Mutating a minibinder against a phage tail assembly chaperone

The target was a tail assembly chaperone from an unclassified Caudoviricetes phage, possibly a single domain of it.

Target sequence: MDSIIEFLDARIAEDETQARAALATVAPDEWENPAELGNFYPKDIAFWNRQTPRRVLAECAAKRVMLSGWQRMVVEHRRAFKVDPPLSPVIGAFAAVYKDHPDYQQEWA

Starting binder sequence: SSKVEGITKEESKKIVEKLIEKIKKYVKENDVDEDYKKLIKVFIEELDKVKTNAILVVIRLELQGVFFKDKDIKNFFKELKEELENA

The two are predicted to dock like this:
């Protein structure tokens, strides 16, 4: 149980660091239209304009809220019953977002 | 989900406050083991933290299933979730 929580915490921290670095590099309002920062095919402009550092940070904040609540419940379950709960499919799905990372463990699927 | 997109912060808060009241009533009216009472208390606290965000509320309700092995408690939370889906 602790290994998936540590994995997710590290992956979220990496995403936050990258998003904050992007905001520090240029004026934050320039990231409101990311497709204008590069040469993208016209058919892909809407997709790239959704990939903002602010969106990444908002998603990370939501992931952290869910992860901290999960961890608090795991701690209380372990205290009460002396074993970890089964892995939730929801937590496994969060970890699968990062399945290409070398520290990802297949048993979380 | 489109249902969650249509829920305001105030509507979500009212729903969660009603859910917490129902959970507290269930614990009061039933012979719930002390360890499960403490676990439910933690769940209530975590649910309250996200009460203005309907998406996070739904996710926390989905997560609770692995923590409660007691059949009556599982059925209570299953029925609670079904009430939300029908609201």
């Amino acid at each position: 149980m602790d290994s998936i929580i540590e994995f997710l915490d590290a992956r979220i921290a990496e995403d936050e660091t990258q998003a904050r670095a992007a905001l520090a590099t240029v004026a934050p309002d320039e990231w409101e239209n990311p497709a204008e920062l590069g040469n993208f095919y016209p058919k892909d402009i809407a997709f790239w304009n959704r990939q903002t550092p602010r969106r990444v940070l908002a998603e990370c904040a939501a992931k952290r809220v869910m992860l901290s609540g999960w961890q608090r419940m795991v701690v209380e379950h372990r205290r009460a019953f002396k074993v970890d709960p089964p892995l939730s499919p929801v937590i496994g799905a969060f970890a699968a977002v990062y399945k290409d990372h070398p520290d990802y463990q297949q048993e979380w699927a | 989900s489109s249902k969650v997109e249509g829920i305001t912060k105030e509507e979500s808060k009212k729903i969660v406050e009603k859910l917490i009241e129902k959970i507290k009533k269930y614990v009061k009216e039933n012979d719930v083991d002390e360890d499960y009472k403490k676990l439910i208390k933690v769940f209530i606290e975590e649910l309250d933290k996200v009460k203005t965000n309907a998406i996070l509320v739904v996710i926390r309700l989905e997560l609770q299933g692995v923590f409660f092995k007691d059949k009556d408690i599982k059925n209570f939370f299953k029925e609670l979730k079904e009430e939300l889906e029908n609201a």

All structures and binding effects described here are model predictions, not experimental findings.

1. The binder was mutated from lysine 38 to leucine and from phenylalanine 67 to tyrosine. The pair came out far behind in the prediction and was dropped. Lys38, on binder helix 3, had sat near the like-charged target Arg79. Phe67, on helix 4, had rested against target Trp70, Met73, Val74, His77 and Pro85. A hydroxyl may be unwelcome on that largely nonpolar patch, but the variant could not be placed reliably, leaving the cause open.

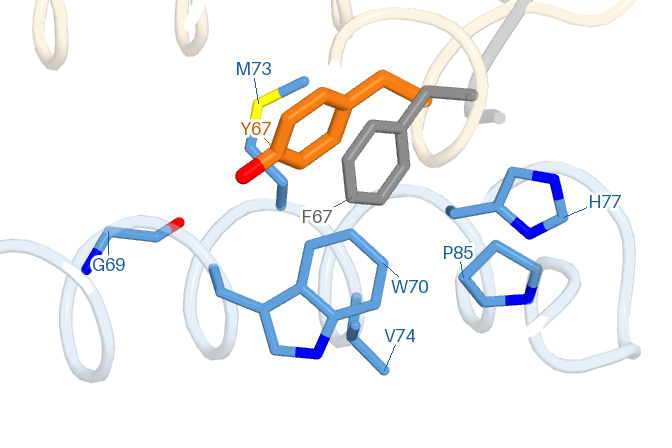
Phenylalanine 67 to tyrosine, overlaid on the parent's pose near target Trp70, Met73 and His77, with the old side chain gray, the new one orange and target residues blue. The close-ups each come from a single predicted structure, whose polar contacts are dashed; a bond that most other predictions lack is treated as absent in the text.

2. Changing aspartate 35 to asparagine and leucine 63 to methionine was expected to enhance affinity, and this variant became the parent sequence. Asn35 stayed against target Ala80 and Phe81 but gave up the aspartate's salt bridge to Arg79. Met63 met the same target residues as the leucine, Trp70, Val90 and Ile91, while binder Glu62 gained contact with target Val90. Flexible methionine may have fitted this hydrophobic surface better, though neither mutation was tested alone.

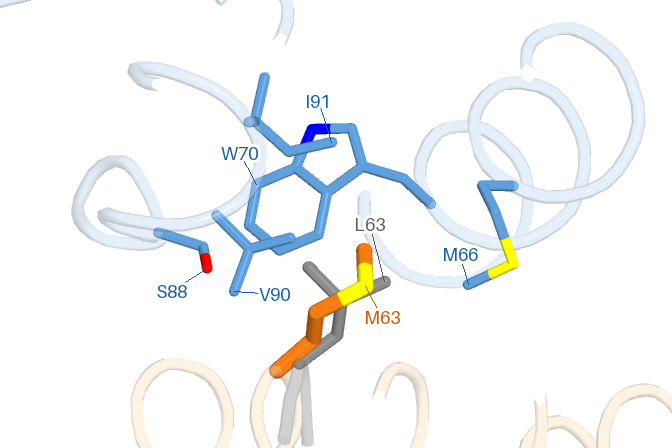
Leucine 63 to methionine, with target Trp70, Val90 and Ile91.

3. This step combined leucine 39 to tyrosine with valine 66 to threonine. The predicted effect was strongly negative, and neither was kept. Binder Leu39 had lain against target Met73, Glu76 and His77, and binder Val66 against target Trp70, Pro86 and Ser88. No dependable complex emerged. Extra bulk at 39 or a polar group at 66 could each have disturbed the fit.

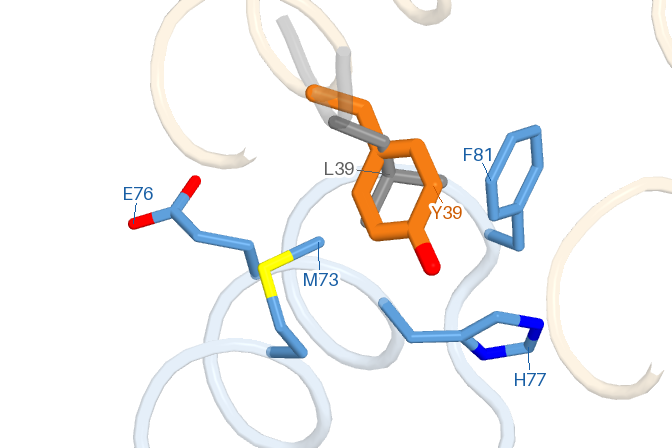
Leucine 39 to tyrosine, with target Met73, Glu76 and His77.

4. With arginine 60 to valine and phenylalanine 67 to tyrosine, the modelled interaction got weaker, so the parent sequence stood. Val60 still touched target Met66 but could not make the arginine's hydrogen bond to the backbone of target Val65. Tyr67 held target Trp70 and Met73 while losing Val74, His77 and Pro85, suggesting that the hydroxyl kept the ring from seating fully. Binder Ile59 newly reached target Val90.

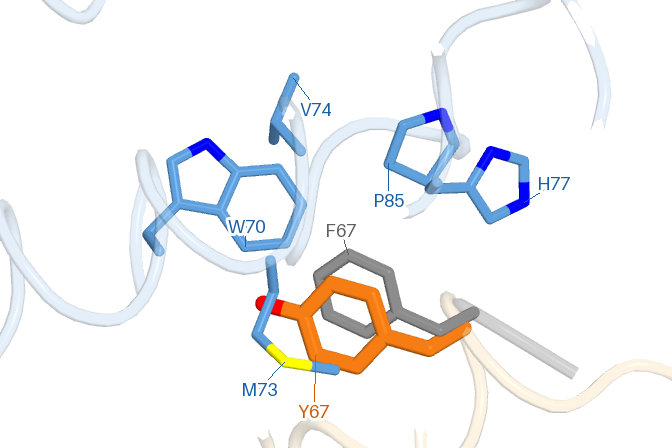
Phenylalanine 67 to tyrosine, with target Trp70, Met73, Val74, His77 and Pro85.

5. Tyrosine 36 to threonine, together with valine 42 to tyrosine, was expected to hurt considerably and was discarded. The variant's position on the target was uncertain. Threonine may have been too short to replace the aromatic contact of binder Tyr36 with target Phe81. A tyrosine at 42 may also have crowded target Arg72, Met73 and Glu76, which the compact valine had touched.

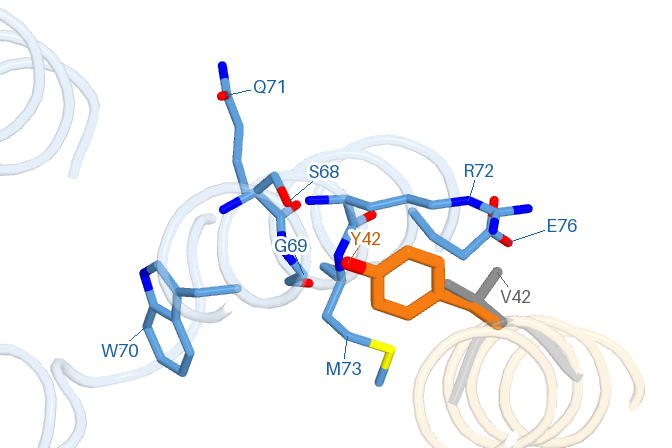
Valine 42 to tyrosine, overlaid on the parent's pose near target Arg72, Met73 and Glu76.

6. The mutations were lysine 38 to glutamate and phenylalanine 67 to tryptophan. They were expected to reduce affinity sharply and were set aside. Glu38 exchanged one like-charge pairing for another, now lying against target Glu76. Trp67 retained the phenylalanine's partners except target His77, and binder Asn35 gained a hydrogen bond to the backbone of target Ala80. Repulsion between the acids or an oversized ring could account for the loss.

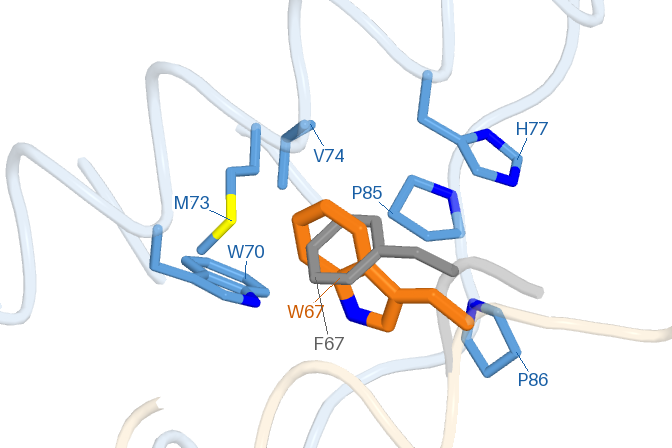
Phenylalanine 67 to tryptophan, with target Trp70, Met73, Val74, His77 and Pro85.

7. Methionine 63 to leucine, a reversion, was paired with phenylalanine 67 to methionine. The variant came out behind in the prediction and was not carried forward. Both positions kept their target partners, and the backbone of Leu63 even added a hydrogen bond to target Ser88. The contacts therefore did not explain the result, although a methionine might cover the patch around target Trp70 less snugly than a flat ring.

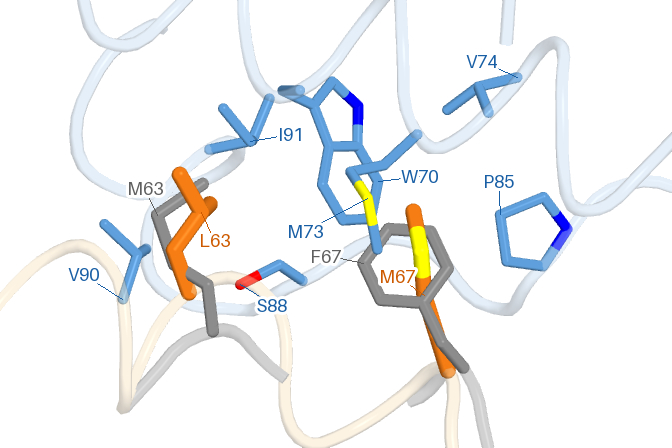
Methionine 63 to leucine and phenylalanine 67 to methionine, with target Trp70, Met73, Val90 and Ile91.

8. After valine 42 to glutamine and phenylalanine 43 to tyrosine, the modelled interaction was much weaker, and the parent sequence was retained. Both original binder side chains had touched target Met73. The variant had no trustworthy binding geometry, but both mutations added polar groups, which would be costly to bury against a methionine.

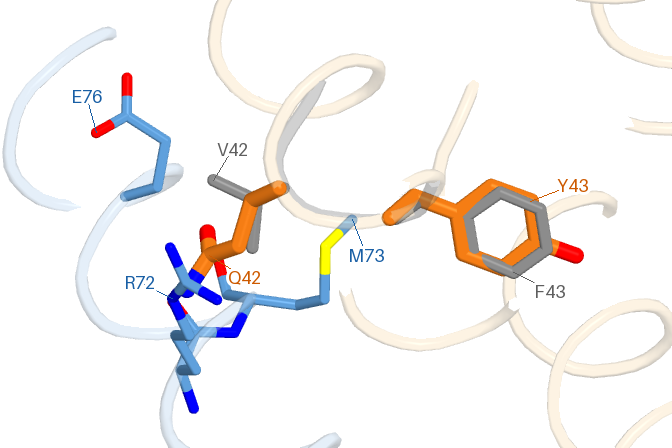
Valine 42 to glutamine and phenylalanine 43 to tyrosine, overlaid on the parent's pose near target Arg72, Met73 and Glu76.

9. Leucine 39 to valine and arginine 60 to methionine left predicted affinity about the same, and were not adopted. The shorter Val39 lost target Met73 but kept Glu76 and His77. Met60 stayed against target Met66 without the hydrogen bond to Val65. Binder Lys38 moved from near target Arg79 to touch Glu76, and binder Asn35 bonded to the target Ala80 backbone. Either the lost contacts mattered little or these gains offset them.

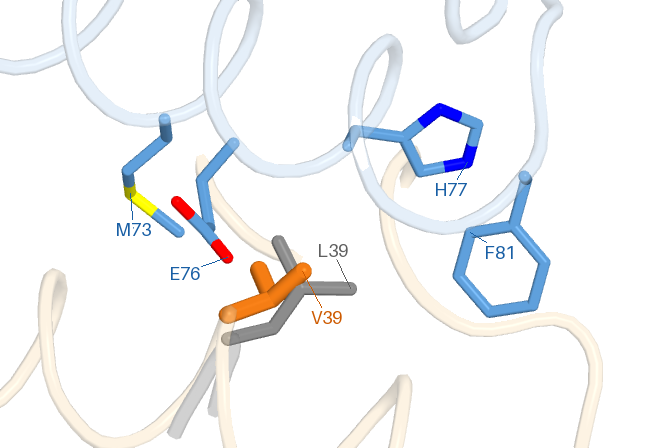
Leucine 39 to valine, with target Met73, Glu76 and His77.

10. Next came leucine 39 to phenylalanine with glutamate 46 to isoleucine. The predicted effect was large and negative, so both were dropped. Binder Glu46 had touched target Gly69 and formed a salt bridge with Arg72, which isoleucine cannot do. The ring at 39 may also have been too bulky beside target His77. Without a reliable model of the complex, both explanations remained inferences.

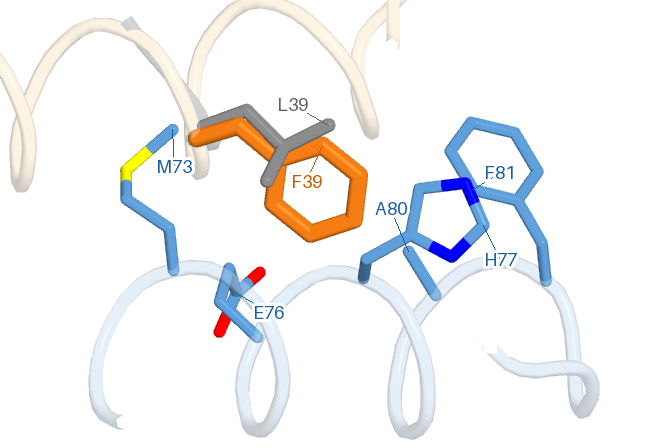
Leucine 39 to phenylalanine, overlaid on the parent's pose near target Met73, Glu76 and His77.

11. Mutating leucine 56 to lysine and methionine 63 to aspartate was expected to hurt badly, and the parent sequence stayed. On binder helix 4, Leu56 had covered target Met66, and Met63 had met target Trp70, Val90 and Ile91. The prediction gave no clear placement. Charges on these hydrophobic surfaces would probably lose their water without finding a partner.

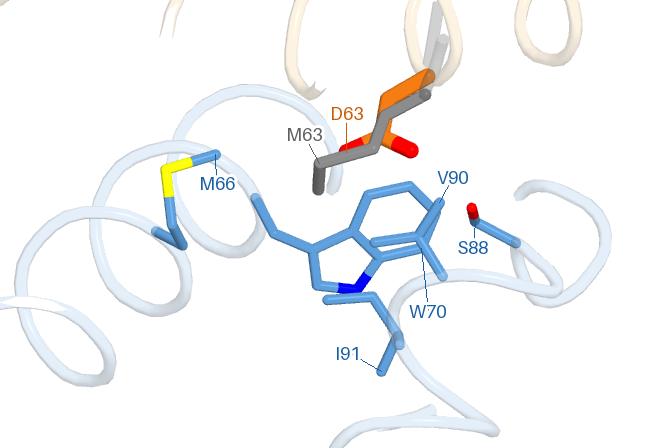
Methionine 63 to aspartate, overlaid on the parent's pose near target Trp70, Val90 and Ile91.

12. Leucine 56 to alanine was tried with phenylalanine 67 to tyrosine. The modelled interaction weakened, and the pair was rejected. Ala56 only grazed target Met66, and binder Arg60 lost its contact with that residue. Tyr67 again met only target Trp70 and Met73. Binder Leu39 gained target Phe81, but thinner coverage along helix 4 seemed to outweigh this.

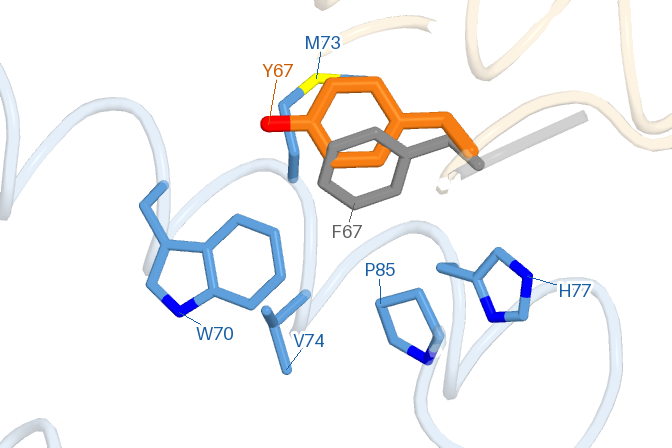
Phenylalanine 67 to tyrosine, with target Trp70, Met73, Val74, His77 and Pro85.

13. With arginine 60 to phenylalanine and phenylalanine 67 to valine, the variant came out about level in the prediction, leaving the parent sequence in place. Phe60 replaced the arginine's hydrogen bond with nonpolar contact across target Val65, Met66 and Gly69. Val67 kept target Trp70, Met73 and Pro85 but fell short of Val74 and His77. Among other shifts, binder Gln64 bonded to the target Gly69 backbone and binder Leu56 left target Met66. A gain at 60 may have masked a loss at 67.

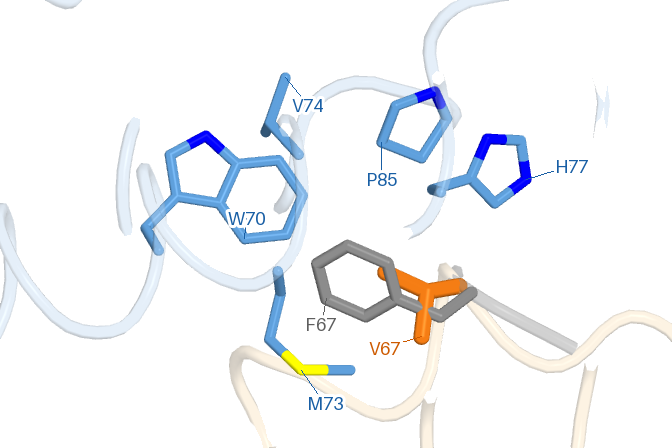
Phenylalanine 67 to valine, with target Trp70, Met73, Val74, His77 and Pro85.

14. Threonine 8 to serine and arginine 60 to phenylalanine were expected to help, and both entered the new parent sequence. Position 8, in a binder loop, made no steady target contact before or after. Phe60 lay against target Val65 and Met66, giving up the backbone hydrogen bond. A broad ring on this nonpolar surface was the likelier source of the gain, though an indirect effect of Ser8 could not be excluded.

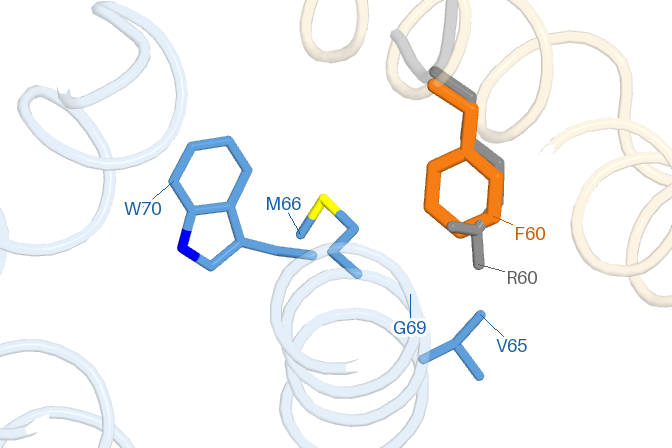
Arginine 60 to phenylalanine, with target Val65, Met66 and Gly69.

15. The step changed leucine 39 to phenylalanine and glutamate 62 to serine. Its predicted effect was negative, and it was not kept. Phe39 touched target Met73 and Glu76 but lost His77, and Ser62 scarcely reached target Val90. Binder Val42 and Glu46 also lost target Met73 and Gly69, respectively, as though the larger ring had nudged helix 3 aside.

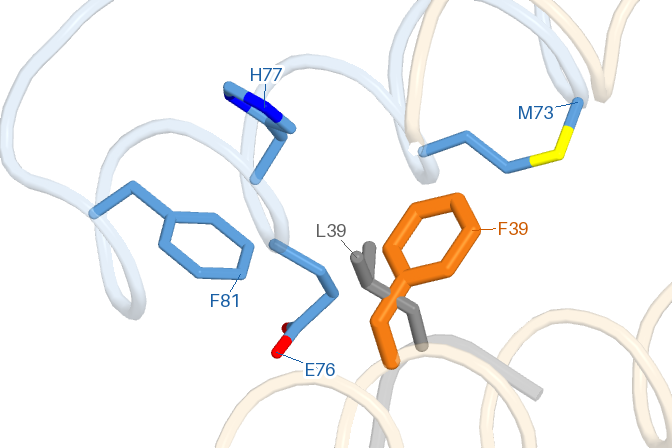
Leucine 39 to phenylalanine, with target Met73, Glu76 and His77.

16. Phenylalanine 43 to methionine plus phenylalanine 67 to tyrosine was expected to reduce affinity, so the parent sequence was unchanged. Met43 preserved the contact with target Met73. Tyr67 kept target Trp70, Met73 and Pro85 but again missed Val74 and His77. That recurring loss pointed toward the tyrosine, without clearing the methionine.

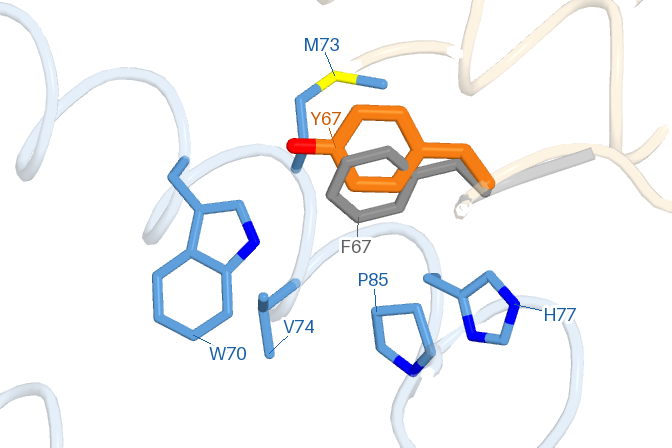
Phenylalanine 67 to tyrosine, with target Trp70, Met73, Val74, His77 and Pro85.

17. A variant with glutamate 46 to tryptophan and phenylalanine 67 to glutamate fell far behind in the prediction and was abandoned. Its arrangement on the target was unresolved. Trp46 removed the charge that had paired with target Arg72 and added bulk near Gly69, while Glu67 brought a charge to the hydrophobic patch around target Trp70. Either mismatch might have been enough.

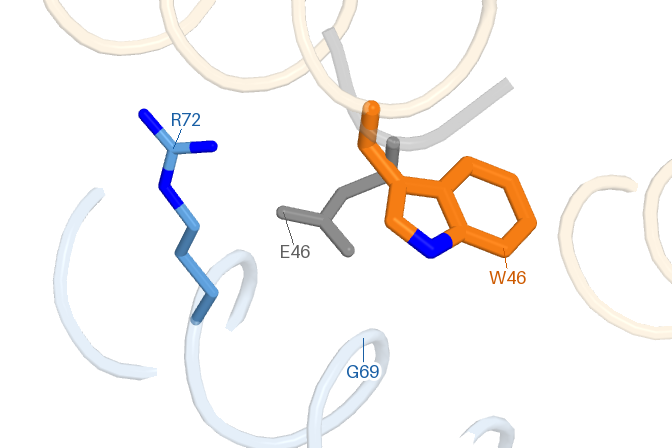
Glutamate 46 to tryptophan, overlaid on the parent's pose near target Gly69 and Arg72.

18. Asparagine 35 to phenylalanine accompanied phenylalanine 67 to tyrosine. The modelled interaction became far weaker, and neither mutation was retained. Binder Asn35 had sat against target Ala80 and Phe81, where a large ring might not fit. No credible complex was obtained, so that possibility could not be separated from the effect of Tyr67.

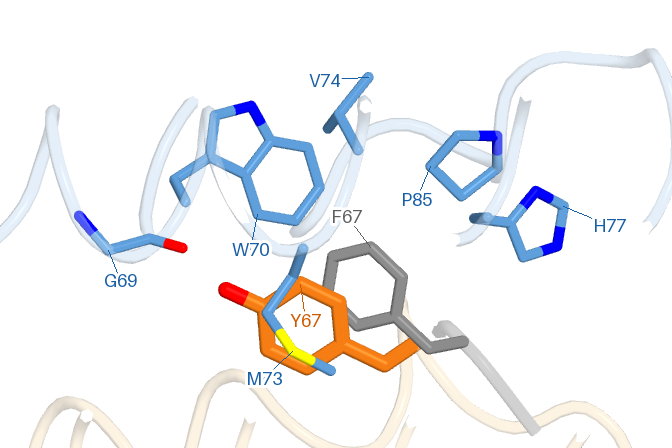
Phenylalanine 67 to tyrosine, overlaid on the parent's pose near target Trp70, Met73 and His77.

19. Valine 42 to alanine and phenylalanine 43 to leucine had a roughly neutral predicted effect, and the parent sequence stood. Ala42 kept only target Glu76, losing Arg72 and Met73, while Leu43 still met Met73. Binder Leu39 also lost target Met73, whereas binder Phe60 gained target Gly69. Smaller nonpolar residues appeared tolerable here, unlike the polar pair in step 8.

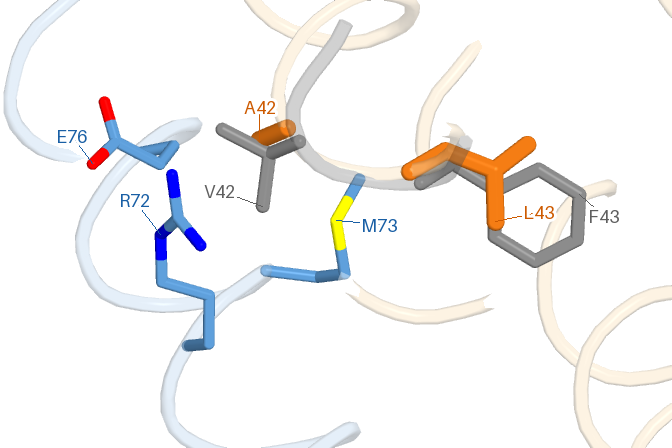
Valine 42 to alanine and phenylalanine 43 to leucine, with target Arg72, Met73 and Glu76.

The best design was the one from step 14, carrying Ser8, Asn35, Phe60 and Met63. It came out far ahead of the starting binder in the prediction, with a confidently modelled interface.

Final binder sequence: SSKVEGISKEESKKIVEKLIEKIKKYVKENDVDENYKKLIKVFIEELDKVKTNAILVVIFLEMQGVFFKDKDIKNFFKELKEELENA

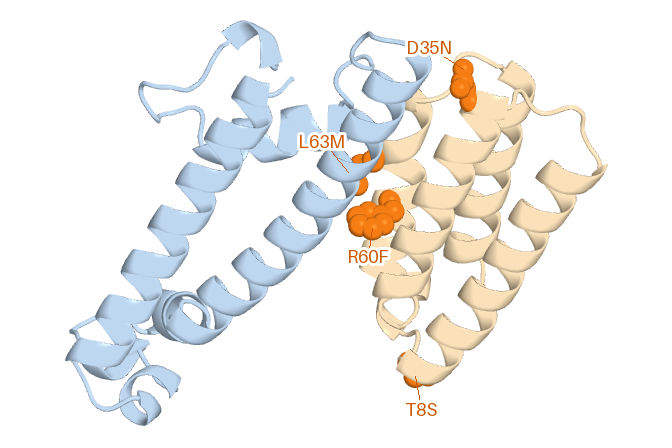
The final complex, with the target pale blue, the binder pale orange and side chains that differ from the start as orange spheres.

The predictions favored a largely hydrophobic face on binder helix 4: Phe67 against target Trp70, Met73, Val74, His77 and Pro85; Met63 against target Val90 and Ile91; Phe60 over target Val65 and Met66; and Leu56 and Ile59 beside target Met66. On helix 3, they favored modest aliphatic residues at 39 and 42 and a nonpolar one at 43, all around target Met73. The best design also kept Asn35 and Tyr36 by target Phe81, and Glu45 and Glu46 in salt bridges with target Arg72.

Variants fared worse in the predictions when they carried tyrosine or tryptophan at 67, aromatic rings at 39 or 42, charges at 56, 63 or 67, or a nonpolar replacement for Glu46. Because mutations always came in pairs, these preferences rest on patterns across steps and remain inferences for any single position.